# Interface substitutions in a minibinder against a B box-type domain-containing protein

The target is a B box-type domain-containing protein from Crassostrea gigas.

Target sequence: MDPRTCAQDVHRCDLCETAIVHSYCDFCHVNLCKPCILDHILDEYEKHKIVPFQERRSTLIYPNCGKHPQKNCELQCRECGTFVCSSCMASDQHKGHSFVEVREVYKTNKDIIEKDTKEYENLIFHKYEQIVLDLENQLANLDGGYEKLTTTMSKQGEQ

Starting minibinder: SALFRGVRRRFLRARDFLENQNPRGLRDVVRAFRAYERAVENGSPDVDLALLAFNRAISRALAQ

Predicted starting complex, target first:
Amino acid sequence: MDPRTCAQDVHRCDLCETAIVHSYCDFCHVNLCKPCILDHILDEYEKHKIVPFQERRSTLIYPNCGKHPQKNCELQCRECGTFVCSSCMASDQHKGHSFVEVREVYKTNKDIIEKDTKEYENLIFHKYEQIVLDLENQLANLDGGYEKLTTTMSKQGEQ
Amino acid sequence: SALFRGVRRRFLRARDFLENQNPRGLRDVVRAFRAYERAVENGSPDVDLALLAFNRAISRALAQ
């Protein structure tokens, strides 16, 4: 059994941080317990899409473009390193520059984070496995020494 | 140390991803990273526990 799943399988509400999740807002990407749904909807955030937690989508959220408020930044300029929308891409500021899809940048980053996190967890578990084995060997050596001492004392007493 | 620099790089990459994808989860990741950072600076015996807590915070934030 993976130790990470025993305590982490329980999803809790992001607003109250105590109750078990019931629903999910696809626009805000927050877990909601049943009581907190109303509080969340009455929040001044304009758009909410409440779905059952089991039906939540893992959709990417693109940054909004500051220069073109109705557009999202779906591209990254390789030369400038900035996230840009299609109108920014066409502007003179980025003339002649090359672009990559933010979707691919996020996918790559997520994969790297997940791989590295697993590697560090495995290193920690291995370290503690070795500590336990070393302690068990030390205890076995002490038990062996105690038995030798007891046997020696018993033989001296018979003589 | 090389281990700390590696953990810090992972934190920065997670921040860049999560600030738009899960800002609430990022809050937990930041808190856990700062606790790990303090444990390293202070030479605390709890540094491995703090690193595991940081890993959990990342995994929870990415699972959403």

Every statement about binding rests on a prediction, with structures and outcomes alike computed rather than measured.

## Q21V/L62Q

In the starting design, which is the first baseline, Q21 on helix 1 touches target L60, I61 and Y106 and hydrogen-bonds to the I61 backbone. Binder L62, on helix 3, lies against target K110, I113 and E114. Predicted binding is far weaker in the mutant, which has no reliable pose. Valine cannot make glutamine's side-chain hydrogen bond, and position 62 becomes polar; either loss could be responsible.

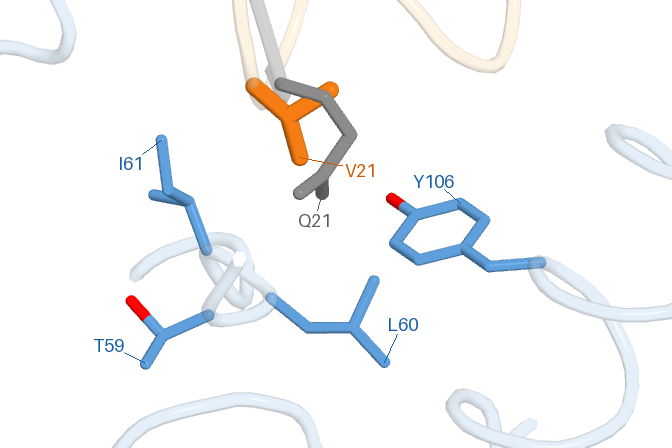
Q21V laid onto the earlier pose near target L60, I61 and Y106, with the old side chain gray, the new one orange and target residues blue. In every panel, a dashed line is a polar contact in that particular model; the description keeps to bonds found in a majority of the models.

## R13Y/L51Y

Binder R13, on helix 1, hydrogen-bonds to target N109 and runs along I112 and I113, while binder L51, on helix 3, meets target I124. With tyrosine at both positions, the modelled interface deteriorates sharply. No dependable placement emerges, but rigid rings may fit poorly where aliphatic chains lay against the target's isoleucines.

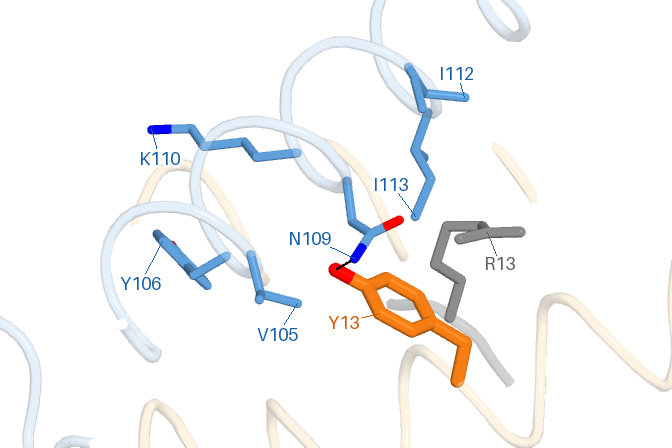
R13Y beside target N109, I112 and I113.

## R10I/Q21H

On helix 1, R10 contacts target D116, T117 and Y120, with a hydrogen bond to T117, and binder Q21 holds the backbone of the target loop at I61. Predicted binding is greatly reduced, leaving the new contacts uncertain. Histidine may miss the loop backbone, or the β-branched isoleucine may sit awkwardly in the helix.

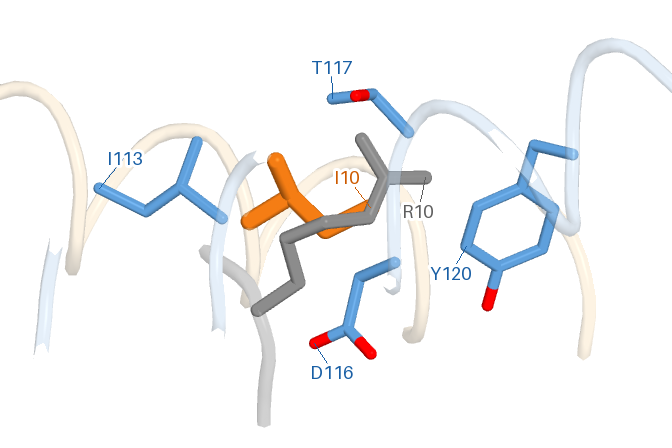
R10I among target I113, D116, T117 and Y120.

## R13F/Q21Y

Aromatic rings replace binder R13 and Q21, which hydrogen-bond to target N109 and the I61 backbone, respectively. The result is much weaker predicted binding and no convincing pose. Q21 has now been replaced in three unfavorable mutants, which suggests that its amide matters, although each carries a second substitution.

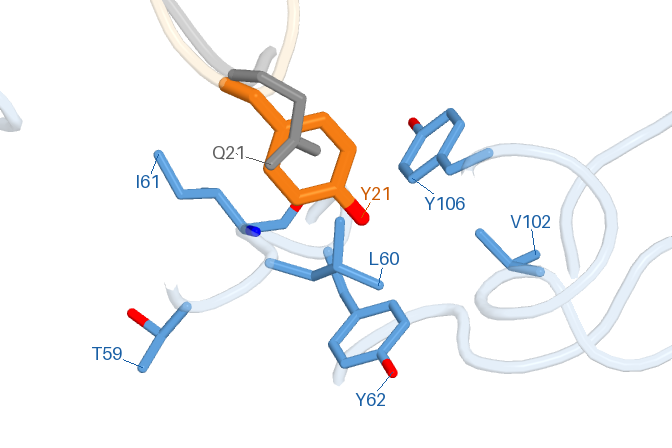
Q21Y laid onto the earlier pose near target L60, I61, Y62 and Y106.

## R13Q/D48N

This mutant turns two charged binder residues into neutral amides. R13 contacts target N109, I112 and I113, and D48, on helix 3, forms a salt bridge with target K127 and a hydrogen bond with Y128. The modelled interface deteriorates severely, and the binder cannot be placed with confidence. Asparagine keeps aspartate's shape without the charge needed for a salt bridge, a plausible cause, though the shorter chain at position 13 may also contribute.

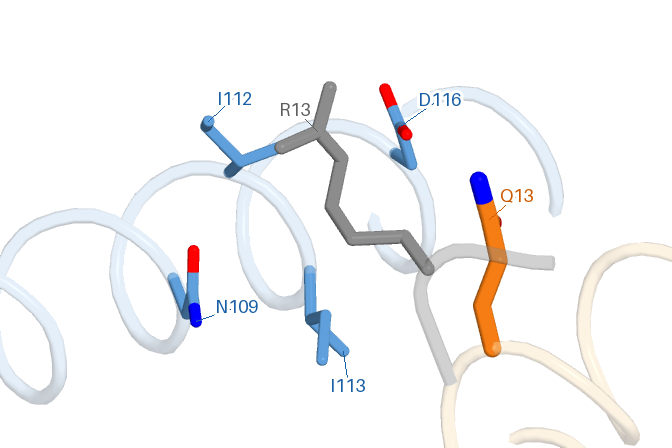
R13Q near target N109, I112, I113 and D116.

## L3I/I58A

Binder L3, early in helix 1, rests on target Y120, and binder I58, on helix 3, rests on target I113. Predicted binding is strongly reduced. There is no trustworthy pose to inspect, but trimming isoleucine to alanine could leave a gap at the interface or between the binder's own helices.

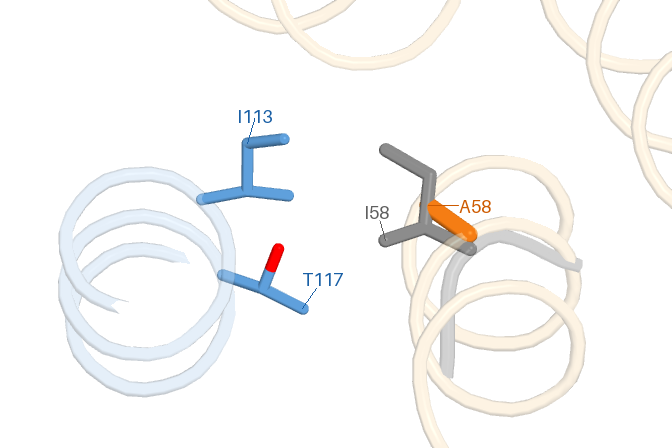
I58A laid onto the earlier pose beside target I113 and T117.

## F17K/D48Y

The ring of binder F17, on helix 1, lies against target Y106 and K110, while binder D48 pairs with target K127 and Y128. Here predicted binding is far weaker, with no settled arrangement of the chains. Lysine would bring a positive charge close to target K110, and tyrosine would forfeit the salt bridge, so electrostatics may count against both substitutions.

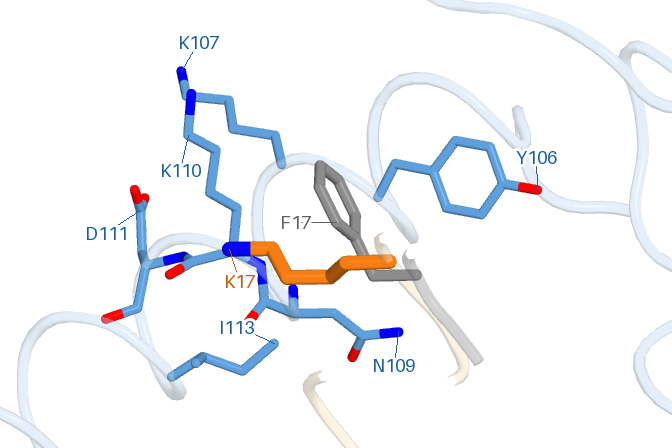
F17K laid onto the earlier pose near target Y106, K110 and I113.

## I58K/L62F

Binder I58 and L62, a helical turn apart, both touch target I113, and L62 also reaches target K110 and E114. The modelled interface deteriorates greatly and yields no reliable contacts. A charge and a bulky ring may be poor replacements for aliphatic cover over the target isoleucine.

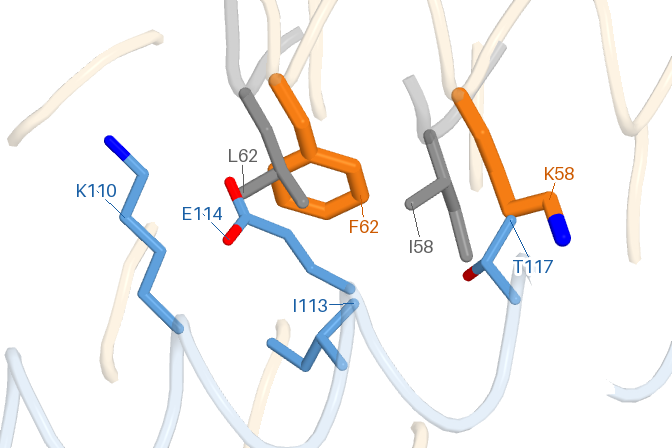
I58K/L62F laid onto the earlier pose by target K110, I113, E114 and T117.

## A14L/R24K

Binder A14, on helix 1, only grazes target I113, and binder R24, on helix 2, leans on target L15 and V30. Predicted binding is reduced, though less drastically than in the preceding mutants. The pose is again uncertain, so crowding by leucine at position 14 is only a possibility.

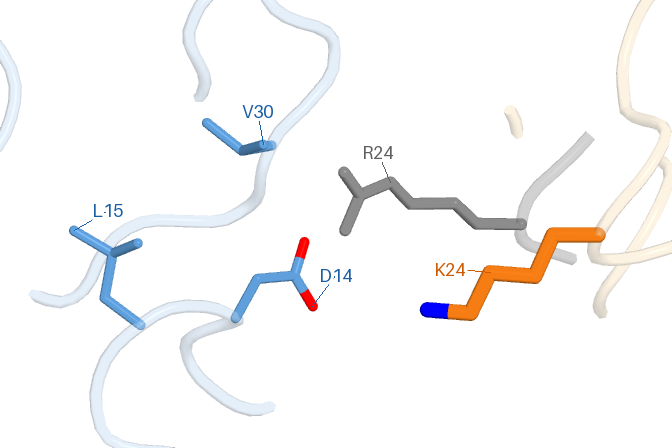
R24K near target D14, L15 and V30.

## F17L/S59K

Binder F17 contacts target Y106 and K110, whereas S59, on helix 3, scarcely reaches target T117 and E121. The modelled interface improves, and this mutant becomes the baseline.

L17 keeps both of the ring's partners and adds target N109. K59 lies along target T117 and forms a salt bridge with E121. Elsewhere, binder R10 gains target I113, binder N20 loses a hydrogen bond to target Y106, and binder L62 leaves target E114. Lysine's reach to an acid that serine hardly approaches is a likely benefit, but leucine may share the credit.

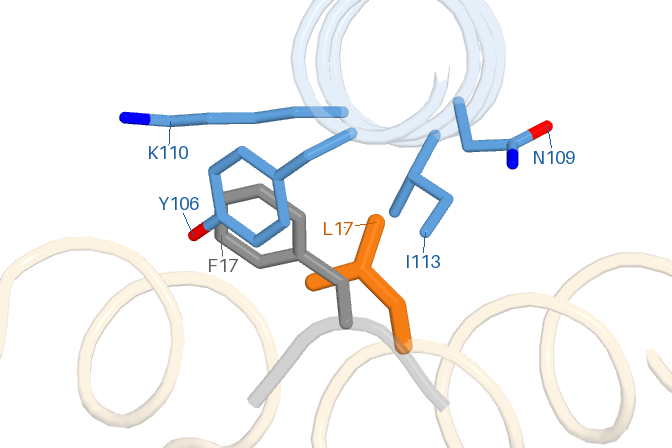
F17L among target Y106, N109, K110 and I113.

## R10L/N20W

In the new baseline, binder R10 spans target I113, D116, T117 and Y120 and hydrogen-bonds to T117. Binder N20, late in helix 1, just brushes target I61. Predicted binding is stronger, and both substitutions are carried forward.

L10 touches the same residues without the hydrogen bond, suggesting that arginine's hydrocarbon portion is what this site needs. W20 reaches target P63 and F83, plausibly extending the nonpolar interface with its broad ring. New hydrogen bonds join the binder's G6 backbone to target Y120 and binder N55 to the target's T117 backbone. Some helix 3 packing is given up, including that of I58 on target I113.

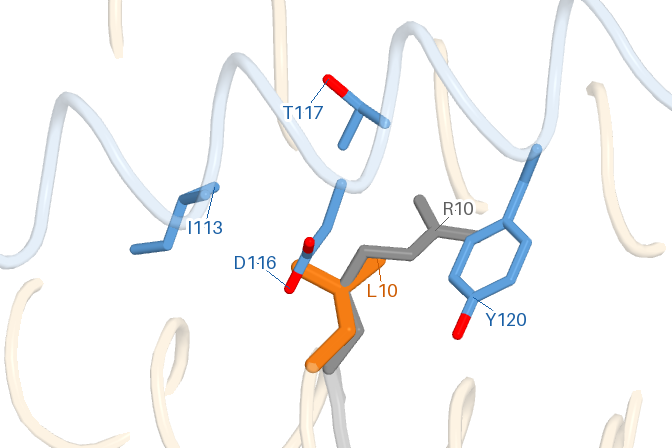
R10L among target I113, D116, T117 and Y120.

## L17I/Q21L

Binder L17 sits among target Y106, N109, K110 and I113, and binder Q21 still bonds to the backbone of target I61. This pair weakens predicted binding. I17 no longer reaches target K110, and L21 keeps target L60 and Y106 but loses I61 along with the hydrogen bond. A need for that bond would fit every replacement of Q21, although the altered branching at position 17 may also be costly.

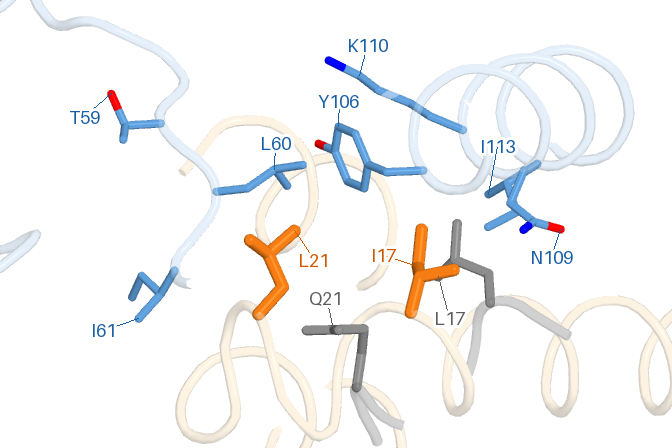
L17I/Q21L near target L60, I61, Y106 and K110.

## V7F/Q64H

On helix 1, V7 touches target Y120 and hydrogen-bonds to it through the binder backbone; the binder's terminal Q64 has no consistent partner. The modelled interface deteriorates sharply. F7 still touches target Y120 and H64 finds target H29, but the backbone bonds from binder positions 6 and 7 vanish, as does the contact of binder L10 with target D116. The larger ring probably prevents helix 1 from seating closely on the tyrosine.

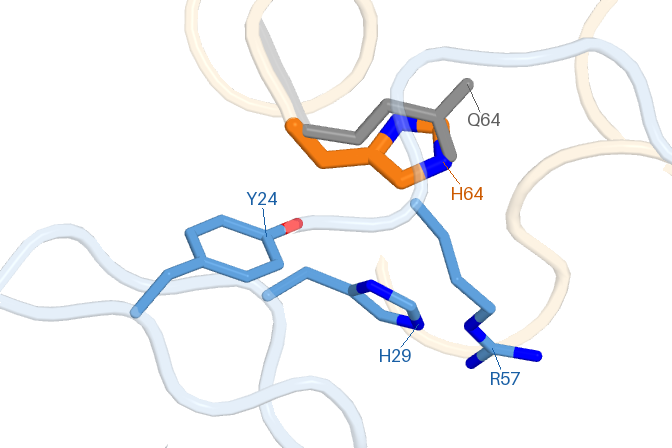
Q64H near target Y24, H29 and R57, with the old binder laid onto the new pose.

## R13L/L62I

Binder R13 hydrogen-bonds to target N109 and covers I112 and I113, while binder L62 touches target K110 and I113. Predicted binding is essentially unchanged, and the baseline is retained. L13 lies against target N109, I112 and I113, and I62 shifts to target E114. Unless the two effects cancel, an aliphatic chain appears sufficient at position 13 in this background, even without a charge or hydrogen bond.

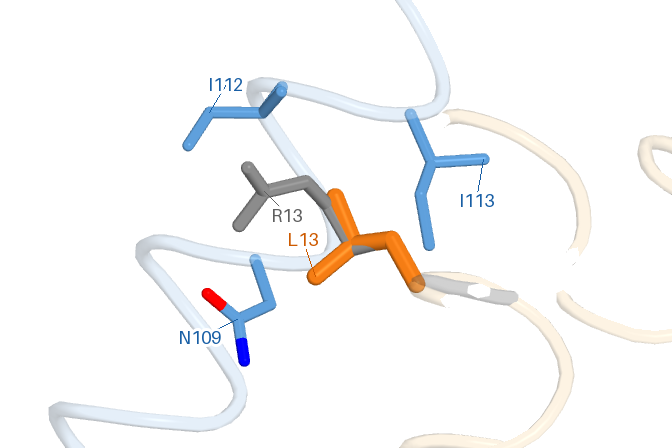
R13L beside target N109, I112 and I113, with the old binder laid onto the new pose.

## G6V/V7M

Binder G6 and V7 both offer backbone hydrogen bonds to target Y120. With both residues enlarged, predicted binding is much weaker. V6 and M7 touch the tyrosine, but neither bond survives. Binder L10 loses target D116 and Y120, and binder R13 loses its bond to target N109, while binder R56 gains a salt bridge to target E121. As with V7F/Q64H, added bulk seems to dislodge helix 1.

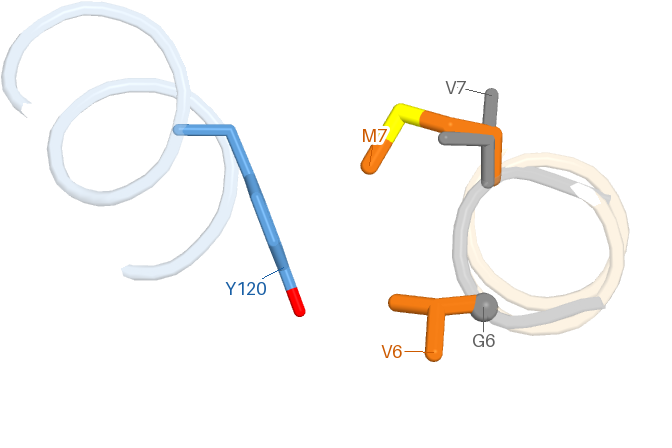
G6V/V7M at target Y120, with the old binder laid onto the new pose.

## L51R/L52M

These neighboring helix 3 leucines cover target I124, and L52 also meets target E121. Predicted binding is reduced. Both new residues keep those contacts, R51 adds a hydrogen bond to the backbone of target Y120, and binder K59 regains target T117. However, binder V7 and R13 lose their hydrogen bonds, and binder I58 parts from target T117. The local gain may come at the expense of the fit elsewhere.

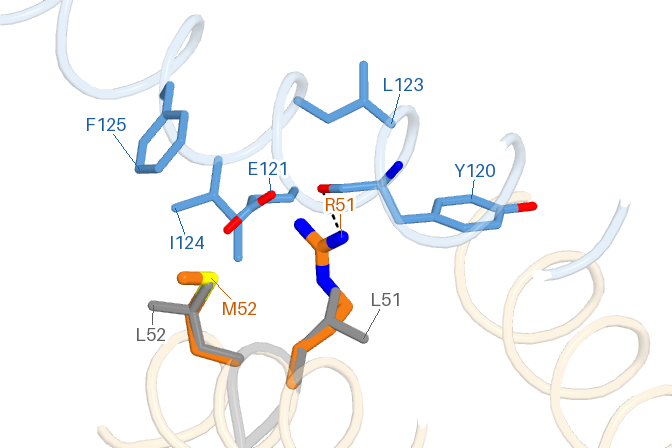
L51R/L52M near target Y120, E121 and I124, with the old binder laid onto the new pose.

## L17Y/N55L

Binder L17 contacts target Y106, N109, K110 and I113. On helix 3, N55 touches target T117 and hydrogen-bonds to its backbone. The modelled interface improves, and both substitutions enter the baseline.

Y17 lies against target Y106, K110 and I113, while L55 trades the hydrogen bond for packing across target T117, Y120 and E121. Binder A14 settles on target I113, binder W20 adds target N64, and binder R56 forms a salt bridge with target E121. The V7 backbone bond is lost, and binder L10 and I58 leave target T117. Broader packing plausibly outweighs these losses, though neither substitution is tested alone.

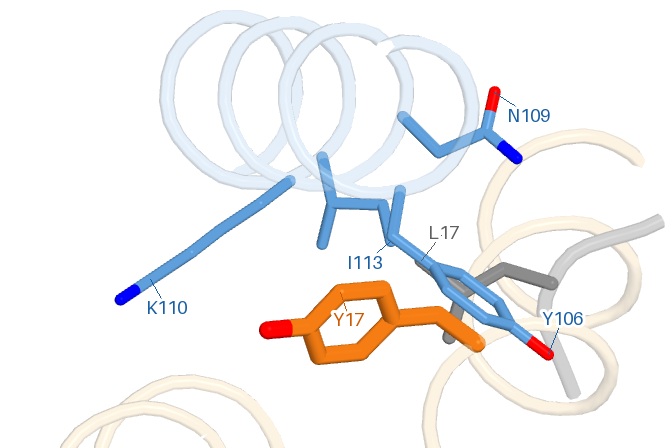
L17Y among target Y106, N109, K110 and I113.

## R10L/F17Y/N20W/N55L/S59K

The best design carries these five substitutions. Its interface is modelled with confidence, and its predicted binding is far stronger than that of the starting design.

Final minibinder: SALFRGVRRLFLRARDYLEWQNPRGLRDVVRAFRAYERAVENGSPDVDLALLAFLRAIKRALAQ

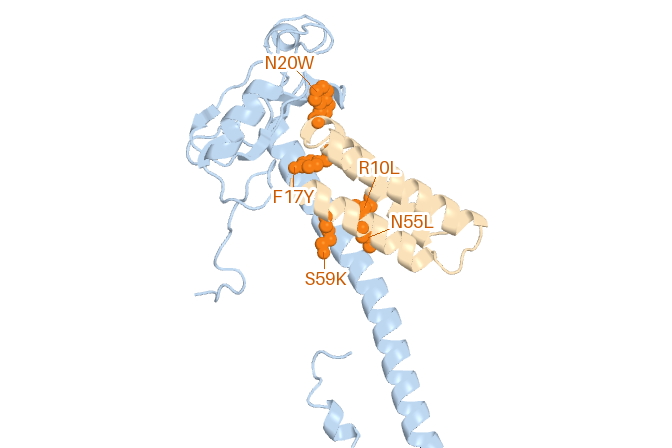
The final complex, with the target pale blue, the binder pale orange and side chains that differ from the start as orange spheres.

The predictions favor a binder whose helices 1 and 3 lay mostly nonpolar side chains along the target's helical stretch from Y106 to Y128. Leucine suits binder positions 10, 51, 52, 55 and 62, which together cover target I113, T117, Y120, I124 and F125. Position 13 accepts arginine or leucine against target I112 and I113, and position 17 does well with leucine or tyrosine beside target Y106. Small residues at positions 6 and 7 appear to let the binder backbone bond to target Y120.

Around this core, the favored design places tryptophan at position 20 against target P63 and N64, and glutamine at 21 to bond with the backbone of target I61. Charges are complementary, with aspartate at 48 facing target K127 and basic residues at 56 and 59 facing target E121.

The predictions disfavor mutants that enlarge positions 6, 7 or 14, replace binder Q21, remove the charge at 48, shrink position 58, put glutamine or phenylalanine at 62, or bring positive charge to 17, 51 or 58. Aromatic rings at 13 or 51 also accompany poor outcomes. Because every mutant pairs two substitutions, each of these preferences remains an inference.